Mutating a minibinder against putative phosphoserine phosphatase 2

The target is putative phosphoserine phosphatase 2 from Eubacteriales, possibly just one domain of it.

Target sequence: MKLYFIRHGATQGNREHRYLGCTDEGILEAEKERLRQKSRDFPVMDAVFASPYLRCRQTAELLFGKNRTKFIEELREMDFGEFEYKNYQELSGNADYQKYIGSGGTIGFPGGEQPEDFKFRCREAFRRCIREACKNRWEHVALVAHGGTIMAILEAFGYPRKRYFEYQVGNGCGYICTVKDGEFPEYQEEAAHIRGKNSGEAPKRTASGGERPEYDKKTIRLMIEEEIV

Starting binder, 88 residues: MTVEEIIEKMKEMKNLEDRKALLDELMEFVEKFEDDDSLKEFKKFAKELKEAIEKNEKLTEEQKERMDFLIYFMNMLYFGDFGGGGSQ

Modelled complex:
Amino acid sequence: MKLYFIRHGATQGNREHRYLGCTDEGILEAEKERLRQKSRDFPVMDAVFASPYLRCRQTAELLFGKNRTKFIEELREMDFGEFEYKNYQELSGNADYQKYIGSGGTIGFPGGEQPEDFKFRCREAFRRCIREACKNRWEHVALVAHGGTIMAILEAFGYPRKRYFEYQVGNGCGYICTVKDGEFPEYQEEAAHIRGKNSGEAPKRTASGGERPEYDKKTIRLMIEEEIV
Amino acid sequence: MTVEEIIEKMKEMKNLEDRKALLDELMEFVEKFEDDDSLKEFKKFAKELKEAIEKNEKLTEEQKERMDFLIYFMNMLYFGDFGGGGSQ
Repeated sequence: MKLYFIRHGATQGNREHRYLGCTDEGILEAEKERLRQKSRDFPVMDAVFASPYLRCRQTAELLFGKNRTKFIEELREMDFGEFEYKNYQELSGNADYQKYIGSGGTIGFPGGEQPEDFKFRCREAFRRCIREACKNRWEHVALVAHGGTIMAILEAFGYPRKRYFEYQVGNGCGYICTVKDGEFPEYQEEAAHIRGKNSGEAPKRTASGGERPEYDKKTIRLMIEEEIV
Repeated sequence: MTVEEIIEKMKEMKNLEDRKALLDELMEFVEKFEDDDSLKEFKKFAKELKEAIEKNEKLTEEQKERMDFLIYFMNMLYFGDFGGGGSQ
């Protein structure tokens, strides 16, 4: 199975360097023509999963056509809370923004999502998508989402292993990954094997609660084959 | 030199003088791009990295992560693209 991670086309907020989370704006007109041309670079997809935000809907439609996309709510971008649709200049002198910058982008936004909760929901949504794709034996599957969503998924499952921000991609860009036959059965078989070894006992929780179940890191492997430029 | 070229060379730095020269270019770029306090933490972080490299120190995992964020933020400022990572 080949998996195509694609970040939505550029919006006005992207061009203005704004934190674009729950603001449901569409892609720029120039981006629409670019994405129509880019659609010729892809094989026919067996399935398309996408974030429900307009910018992802438009991108999926332009690249892969209408009536093919399954929208997954949990693939939405991070909720940026009080920083939503502001740029760094408008946030200049904001003490919470200075804390965010000083942390290296690792802390949550006031009134927004915690990074751990965001990463968890993205990864769980992705597991559901890949499970469905494996059940149907699909060979070409697209996932149209946001920069944060793609980085969260690839940090957990991507090979070679990279740090979170190293998975950064531009608008309309992304990654082509291979999931080998047996990668998903290993996840299911490992869960059954763990229960067999520990029959009569519930799986132990990590110190961080359910955010990073131990077997999640063992069961899905995405071999990054190339970048979509 | 582009930001992308600076980033790639920083990942593969082989000698102290090349590392120092690349960080000087990065610092010059950050200084030119911003006159207000919104980038002062990035400037401070970049200066700390330069000092560590001049001392021939190995970067910590935390310093590598902070460098990745600096590079990510510079890509956004240069290309008008605020990719994910809590800033999307």

All structures here are computed, so every effect on binding is a prediction rather than a measurement.

Trial 1 makes F73M and L77M in the binder's fourth helix, and predicted binding is about level with the starting design, which remains the incumbent. F73 only grazes the target's Y19, Y88 and Y97, whereas M73 rests against target I101. M77 keeps the leucine's contact with target Y88 and adds a hydrogen bond from its backbone to target H17. The binder repositions and picks up contacts around its third helix, but these bring no net benefit.

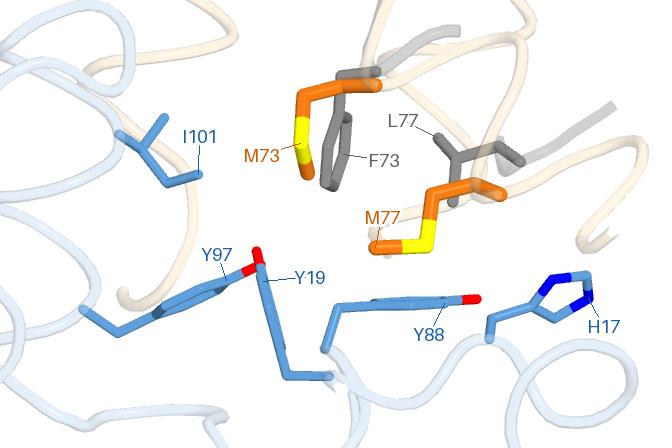
F73M and L77M near target H17, Y19, Y88, Y97 and I101, with old side chains gray, new ones orange and target residues blue. Each close-up shows one of several predicted models, with close polar atoms joined by dashes; some don't hold up in repeat predictions, and the text doesn't count them.

Trial 2 combines E41S, F73A and F82Y, and is predicted to bind worse. In the incumbent, E41 in the third helix lies against target I101, and the loop residue F82 sits on target H17, R18 and Y19. Shortening positions 41 and 73 may remove useful surface, but the variant cannot be placed reliably, so the cause is uncertain.

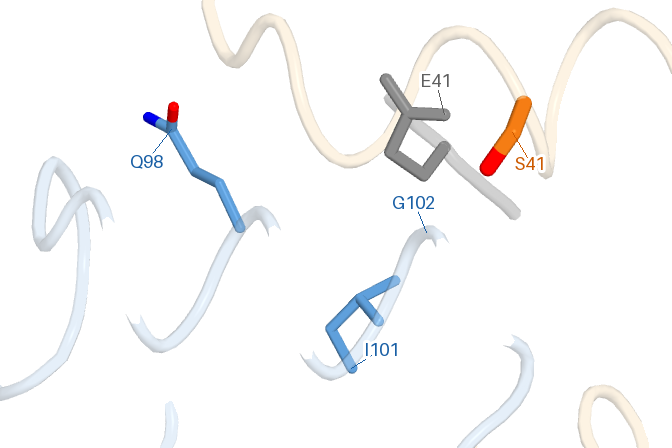
E41S beside target Q98, I101 and G102.

Trial 3, F69M with F73K, is strongly disfavored by the calculation. F69, in the fourth helix, fits against the target's Y100, I101, G104, G105 and F165. Glycines leave the backbone exposed, offering a good surface for a flat ring. Methionine lacks that shape, and K73 puts a charge near a group of target aromatics. Either could explain why no dependable complex emerges.

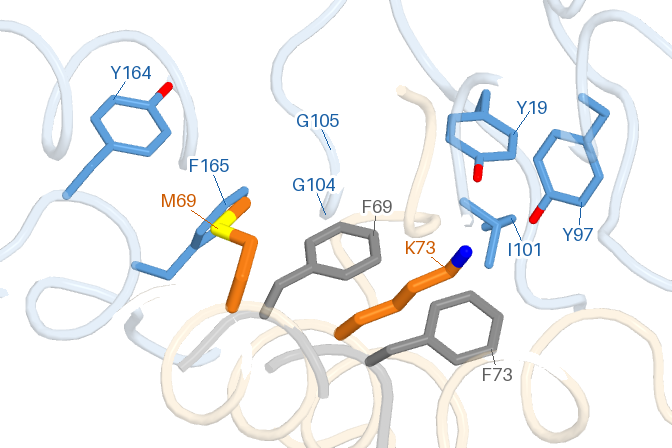
F69M and F73K laid onto the earlier pose, with target Y19, Y97, I101, G104, G105 and F165.

Trial 4 makes K11Q in the first helix and Q88N at the binder's C terminus, and the calculation is indifferent. Neither position touches the target consistently, before or after. A change in placement brings binder F73 against target Y97, but the incumbent stands.

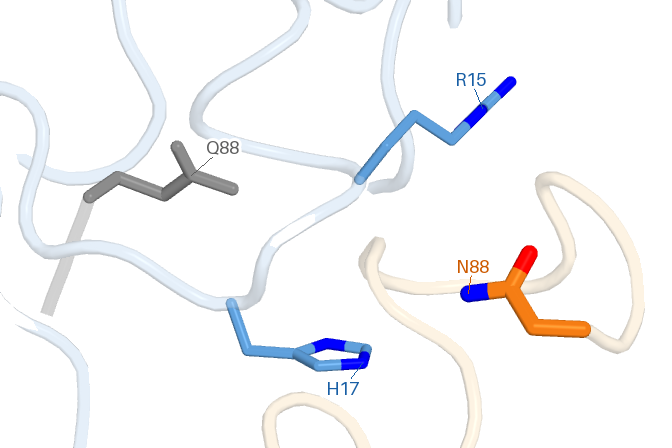
Q88N near target R15 and H17, with the old binder laid onto the new pose.

Trial 5 pairs D37S with F69Q and is predicted to bind much worse, with no trustworthy binding mode. D37, in the third helix, has no lasting contact to lose. That points toward position 69, where a polar amide replaces a ring in largely nonpolar surroundings.

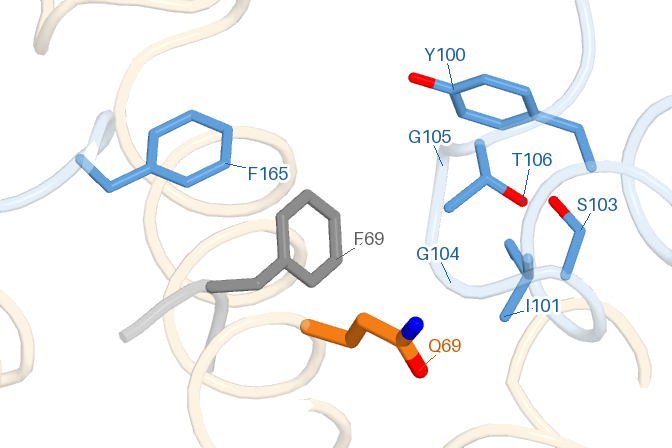
F69Q among target Y100, I101, G104, G105 and F165.

In trial 6, L77M and G84D leave predicted binding essentially unchanged. Methionine again takes over the leucine's contact with target Y88, as one might expect of a similarly sized hydrophobe. G84, in the binder's tail, just brushes target G147 and M151, while D84 finds no regular partner. The binder also moves so that its R19 approaches the similarly charged target R163. Neither mutation is kept.

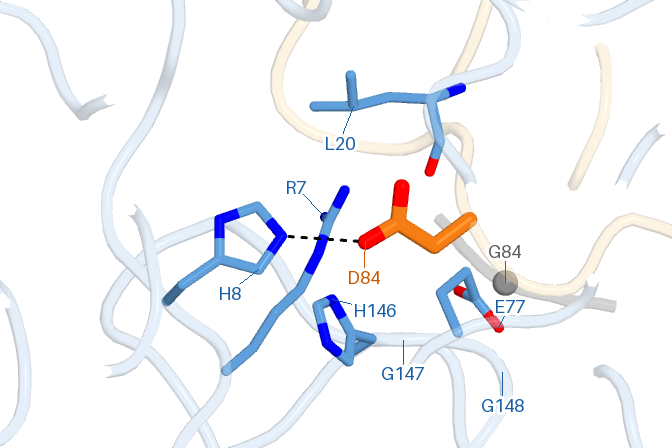
G84D with target R7, H8, E77, H146, G147 and G148.

Trial 7 introduces R66D and F73Y, and the calculation heavily disfavors them. R66, in the fourth helix, donates a hydrogen bond to the backbone of target G102, which a short, negative aspartate cannot reproduce. Y73 adds a hydroxyl that may be hard to accommodate. With the complex left uncertain, the two effects cannot be separated.

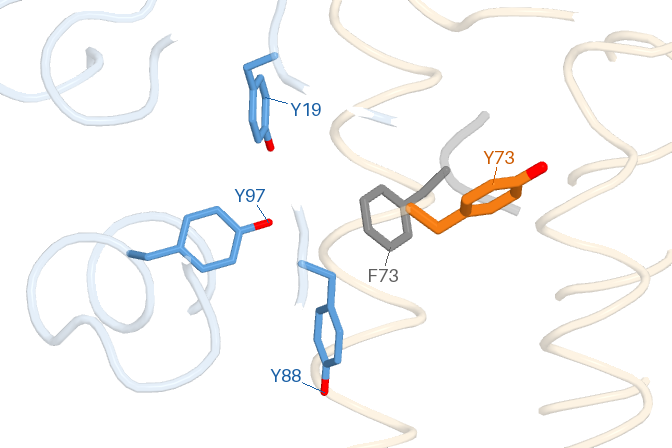
F73Y beside target Y19, Y88 and Y97.

Trial 8, F69L with Y72F, is predicted to bind far worse. Binder Y72 leans on target F165 and Q168, and its backbone hydrogen-bonds to Q168. Phenylalanine preserves that ring but drops the hydroxyl, while leucine at 69 stays hydrophobic but loses the flat face. Both look conservative, yet together they yield no convincing placement.

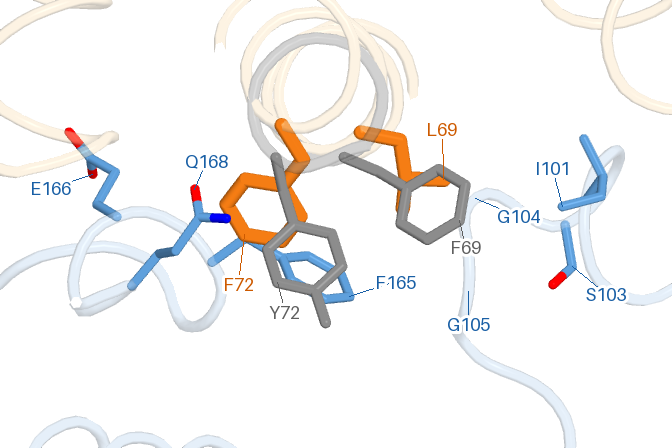
Y72F and F69L laid onto the earlier pose, near target I101, G104, G105, F165 and Q168.

With S38H and E65Y, trial 9 comes out roughly even in the calculation. S38, in the third helix, touches target Y88, and histidine extends this to S92 and Y97 while hydrogen-bonding to the Y88 backbone. In the fourth helix, E65 hardly reaches target R163, whereas Y65 lies against T106, R163 and F165. As the binder resettles, its Y72 meets target M151 but loses the backbone bond to Q168. That loss may offset the added surface, and the incumbent is retained.

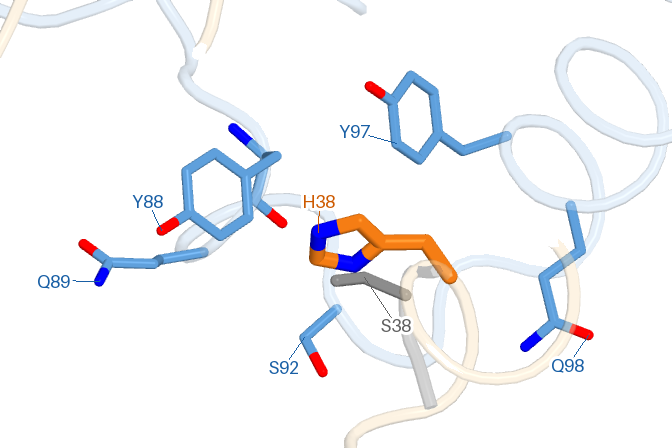
S38H among target Y88, S92, Y97 and Q98.

Trial 10 makes F69A and L77N, and predicted binding is much worse. Alanine removes the ring that fills the target's Y100, I101 and F165 site, and asparagine puts a polar group where leucine meets target Y88. No reliable complex results, plausibly because both nonpolar contacts are compromised.

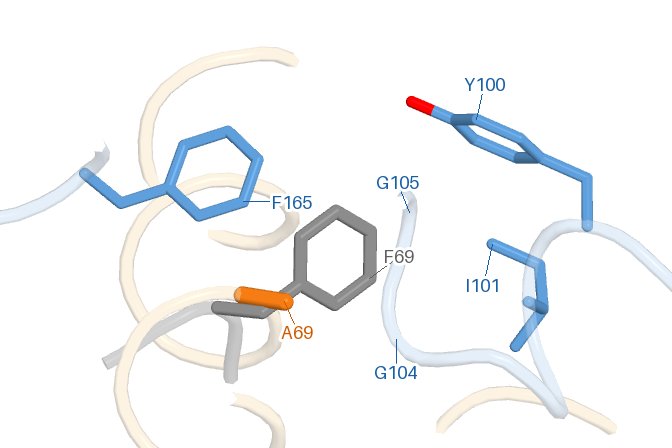
F69A facing target Y100, I101, G104, G105 and F165.

Trial 11, E41Y with G85L, is neither favored nor disfavored by the calculation. Y41 keeps the contact with target I101 and extends to G102, while tail position 85 stays disengaged as either residue. The binder moves, and its Y72 again loses the backbone bond to target Q168. Position 41 appears to have room for a ring, though the pair offers no gain.

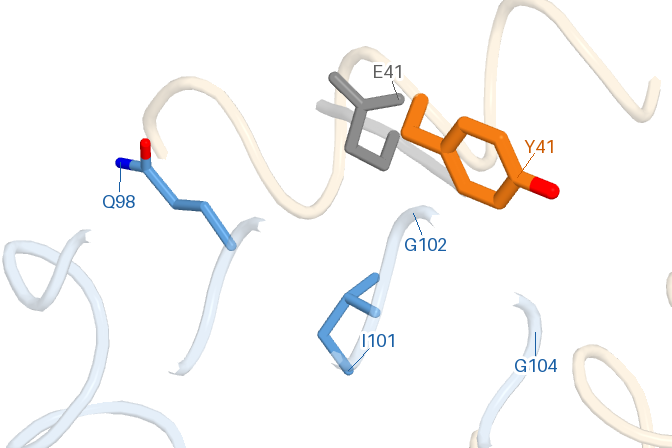
E41Y next to target Q98, I101, G102 and G104.

Trial 12 brings together E41D, F69L and G84A, and is predicted to bind far worse, with no secure placement. Aspartate shortens the side chain that reaches target I101, and alanine alters a glycine making only marginal contact. Leucine at 69 has now accompanied a large drop with different partner mutations, which makes it the leading suspect.

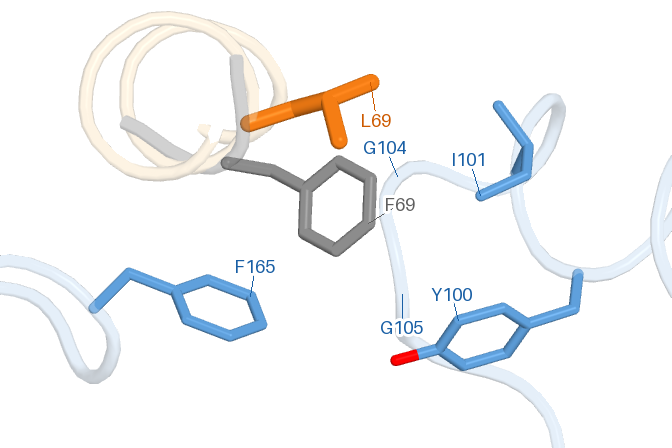
F69L laid onto the earlier pose, with target Y100, I101, G104, G105 and F165.

In trial 13, F69Y and D81Y are strongly disfavored by the calculation. Tyrosine keeps the ring at 69, but its hydroxyl may lack space or a partner. D81Y also removes the charge behind a salt bridge from the binder's tail to target R7. The modeled complex is too uncertain to show which matters more.

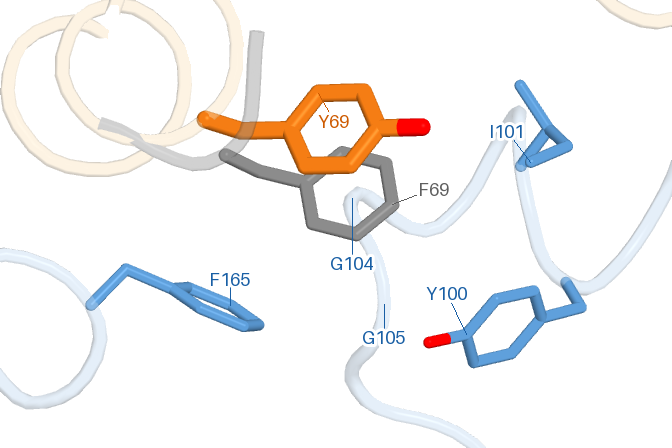
F69Y laid onto the earlier pose, among target Y100, I101, G104, G105 and F165.

Trial 14 changes three loop residues with D36L, G80L and S87M, and is predicted to bind much worse. D36 and S87 have no persistent target partners, and G80 only skims target N14, R15 and H17. Those contacts do not explain why the binder can no longer be placed credibly. One possibility is that position 80 needs glycine's small size or backbone freedom.

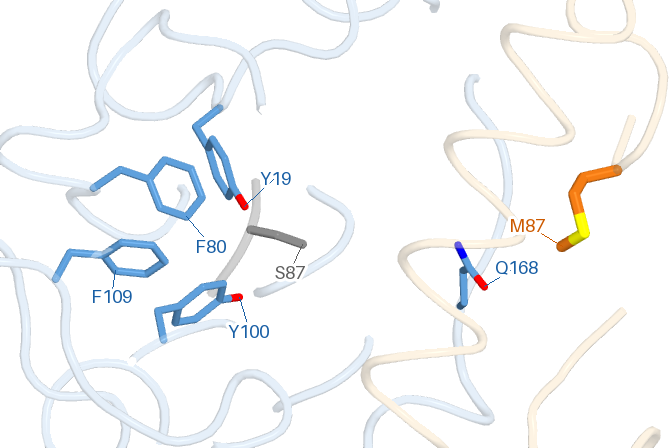
S87M laid onto the earlier pose, with target Y19, F80, Y100, F109 and Q168.

Trial 15 makes S38V and Q88F, and is predicted to bind better, so it becomes the incumbent. Where serine touches only target Y88, valine reaches Y88, Y97 and I101, and a small hydrophobe suits that mostly nonpolar patch. Binder F88, like the glutamine before it, makes no consistent contact, so V38 is the likelier contributor, though it is not tested alone.

The binder also reseats itself. Its D36 hydrogen-bonds to target S92, its Y72 meets target M151, and its L77 moves from target Y88 to Y19. The backbone bonds from binder Y72 to target Q168 and from binder M76 to target H17 are lost.

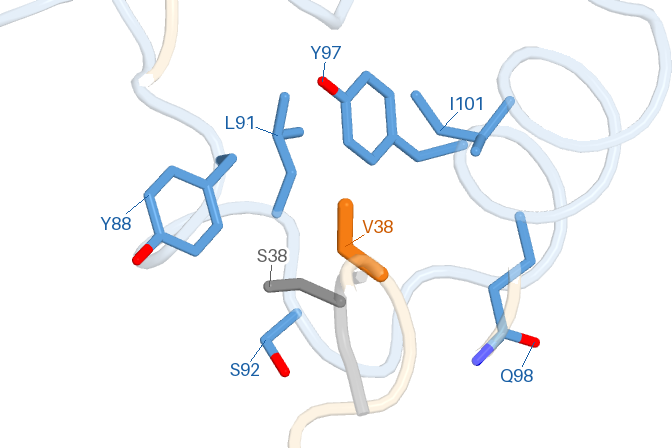
S38V among target Y88, L91, S92, Y97, Q98 and I101.

Trial 16 adds D37K and F73M, and the calculation disfavors the pair. In the new incumbent, F73 contacts both target Y88 and I101, but methionine holds only I101. K37 lies against target Q98, which the aspartate merely grazed. Binder D36 switches its hydrogen bond from target S92 to Y88, and binder L77 returns to Y88 as M76 takes over Y19. F73M was part of a neutral pair in trial 1, so either the ring matters more in this arrangement or the lysine carries the cost. Both are dropped.

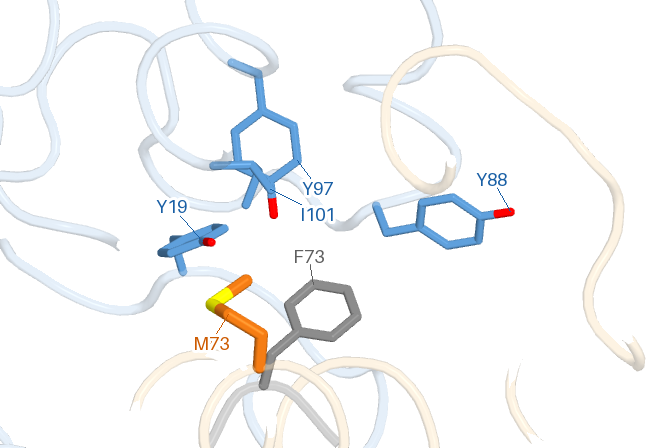
F73M near target Y19, Y88, Y97 and I101.

Trial 17, with I7F, D68F and Y78G, is favored by the calculation, and all three carry forward. D68, in the fourth helix, forms a salt bridge with target R163 but also sits near the negative E166. F68 gives up both the attraction and the repulsion, lying against target F165 and E166 with its backbone bonded to Q168. In the first helix, F7 reaches target Q168, where isoleucine had no regular contact. G78 surrenders the tyrosine's contact with target Y88 and only brushes H17.

In the adjusted complex, binder K11 forms a salt bridge with target E227, although binder E8 also comes near that acid, and binder E41 gains target Q98. Binder Y72 leaves target M151, F73 leaves target Y88, and N75 loses its hydrogen bond to target Q168. The added aromatic surface is a plausible source of the gain, but no single mutation can be credited.

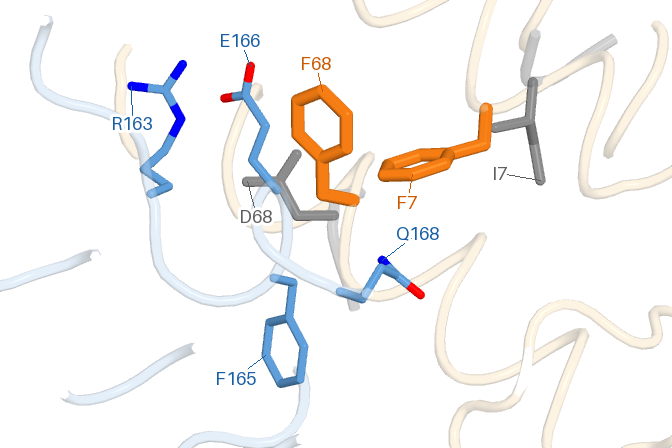
D68F and I7F beside target R163, F165, E166 and Q168.

Trial 18 makes L39I and K64R, is predicted to bind better, and replaces the incumbent. In the third helix, I39 keeps the leucine's contact with target Y88. In the fourth, K64 has no stable partner at this stage, while R64 forms a salt bridge with target E166, which suits arginine's long reach and broad charged group. Binder I71 also gains contact with target Q168. The salt bridge is the most visible explanation, though the two mutations are not separated.

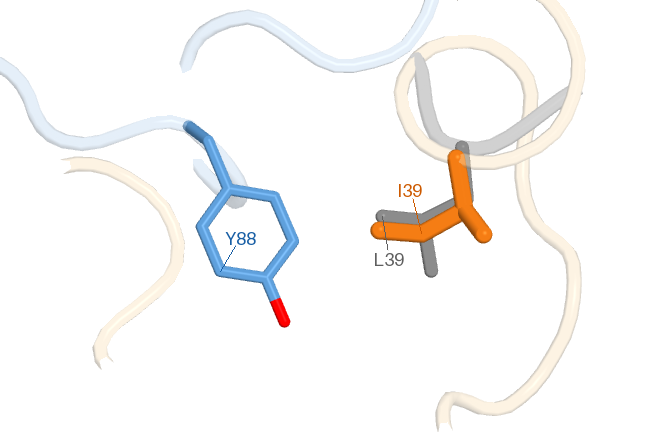
L39I against target Y88.

This is the best design of the run. It carries I7F, S38V, L39I, K64R, D68F, Y78G and Q88F, and is predicted to bind far better than the start, with a confidently modeled interface.

Final binder: MTVEEIFEKMKEMKNLEDRKALLDELMEFVEKFEDDDVIKEFKKFAKELKEAIEKNEKLTEEQRERMFFLIYFMNMLGFGDFGGGGSF

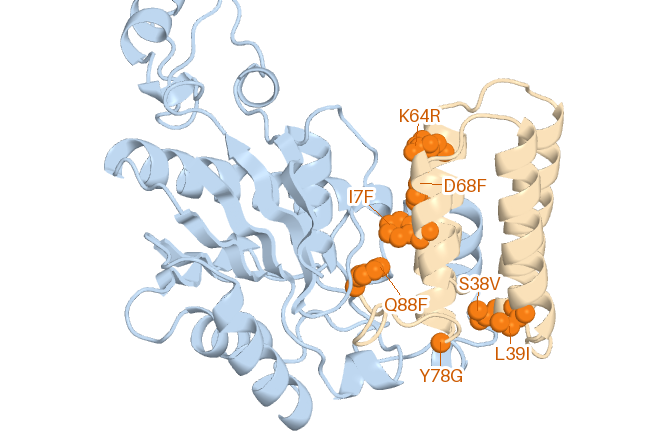
The whole final complex, with the target pale blue, the binder pale orange and side chains that differ from the start as orange spheres.

Against this target, the predictions favor keeping phenylalanine at binder position 69, against target Y100, I101, G104, G105 and F165. Every variant with methionine, glutamine, leucine, alanine or tyrosine there is predicted to bind far worse, although each also carries other mutations. Around that apparent anchor, the favored design has aromatic rings at 68 and 72 on target F165, both with backbone hydrogen bonds to Q168, and another ring at 7 touching Q168.

On the target's Y88, Y97 and I101 patch, the predictions favor nonpolar binder residues: valine at 38, isoleucine at 39, phenylalanine at 42 and 73, and leucine at 77, where methionine seemed tolerated in the starting design. Charges belong beside complementary partners, with binder R64 at target E166, binder E61 and E65 at target R163, and binder K11 at target E227.

The calculations argue against replacing F69 and, more tentatively, against an acid at 68 beside target E166, a small or polar residue at 73, an acid at 66 or bulk at 80. Extra contacts alone are not enough, since the larger side chains in trials 9 and 11 touch more of the target without improving predicted binding.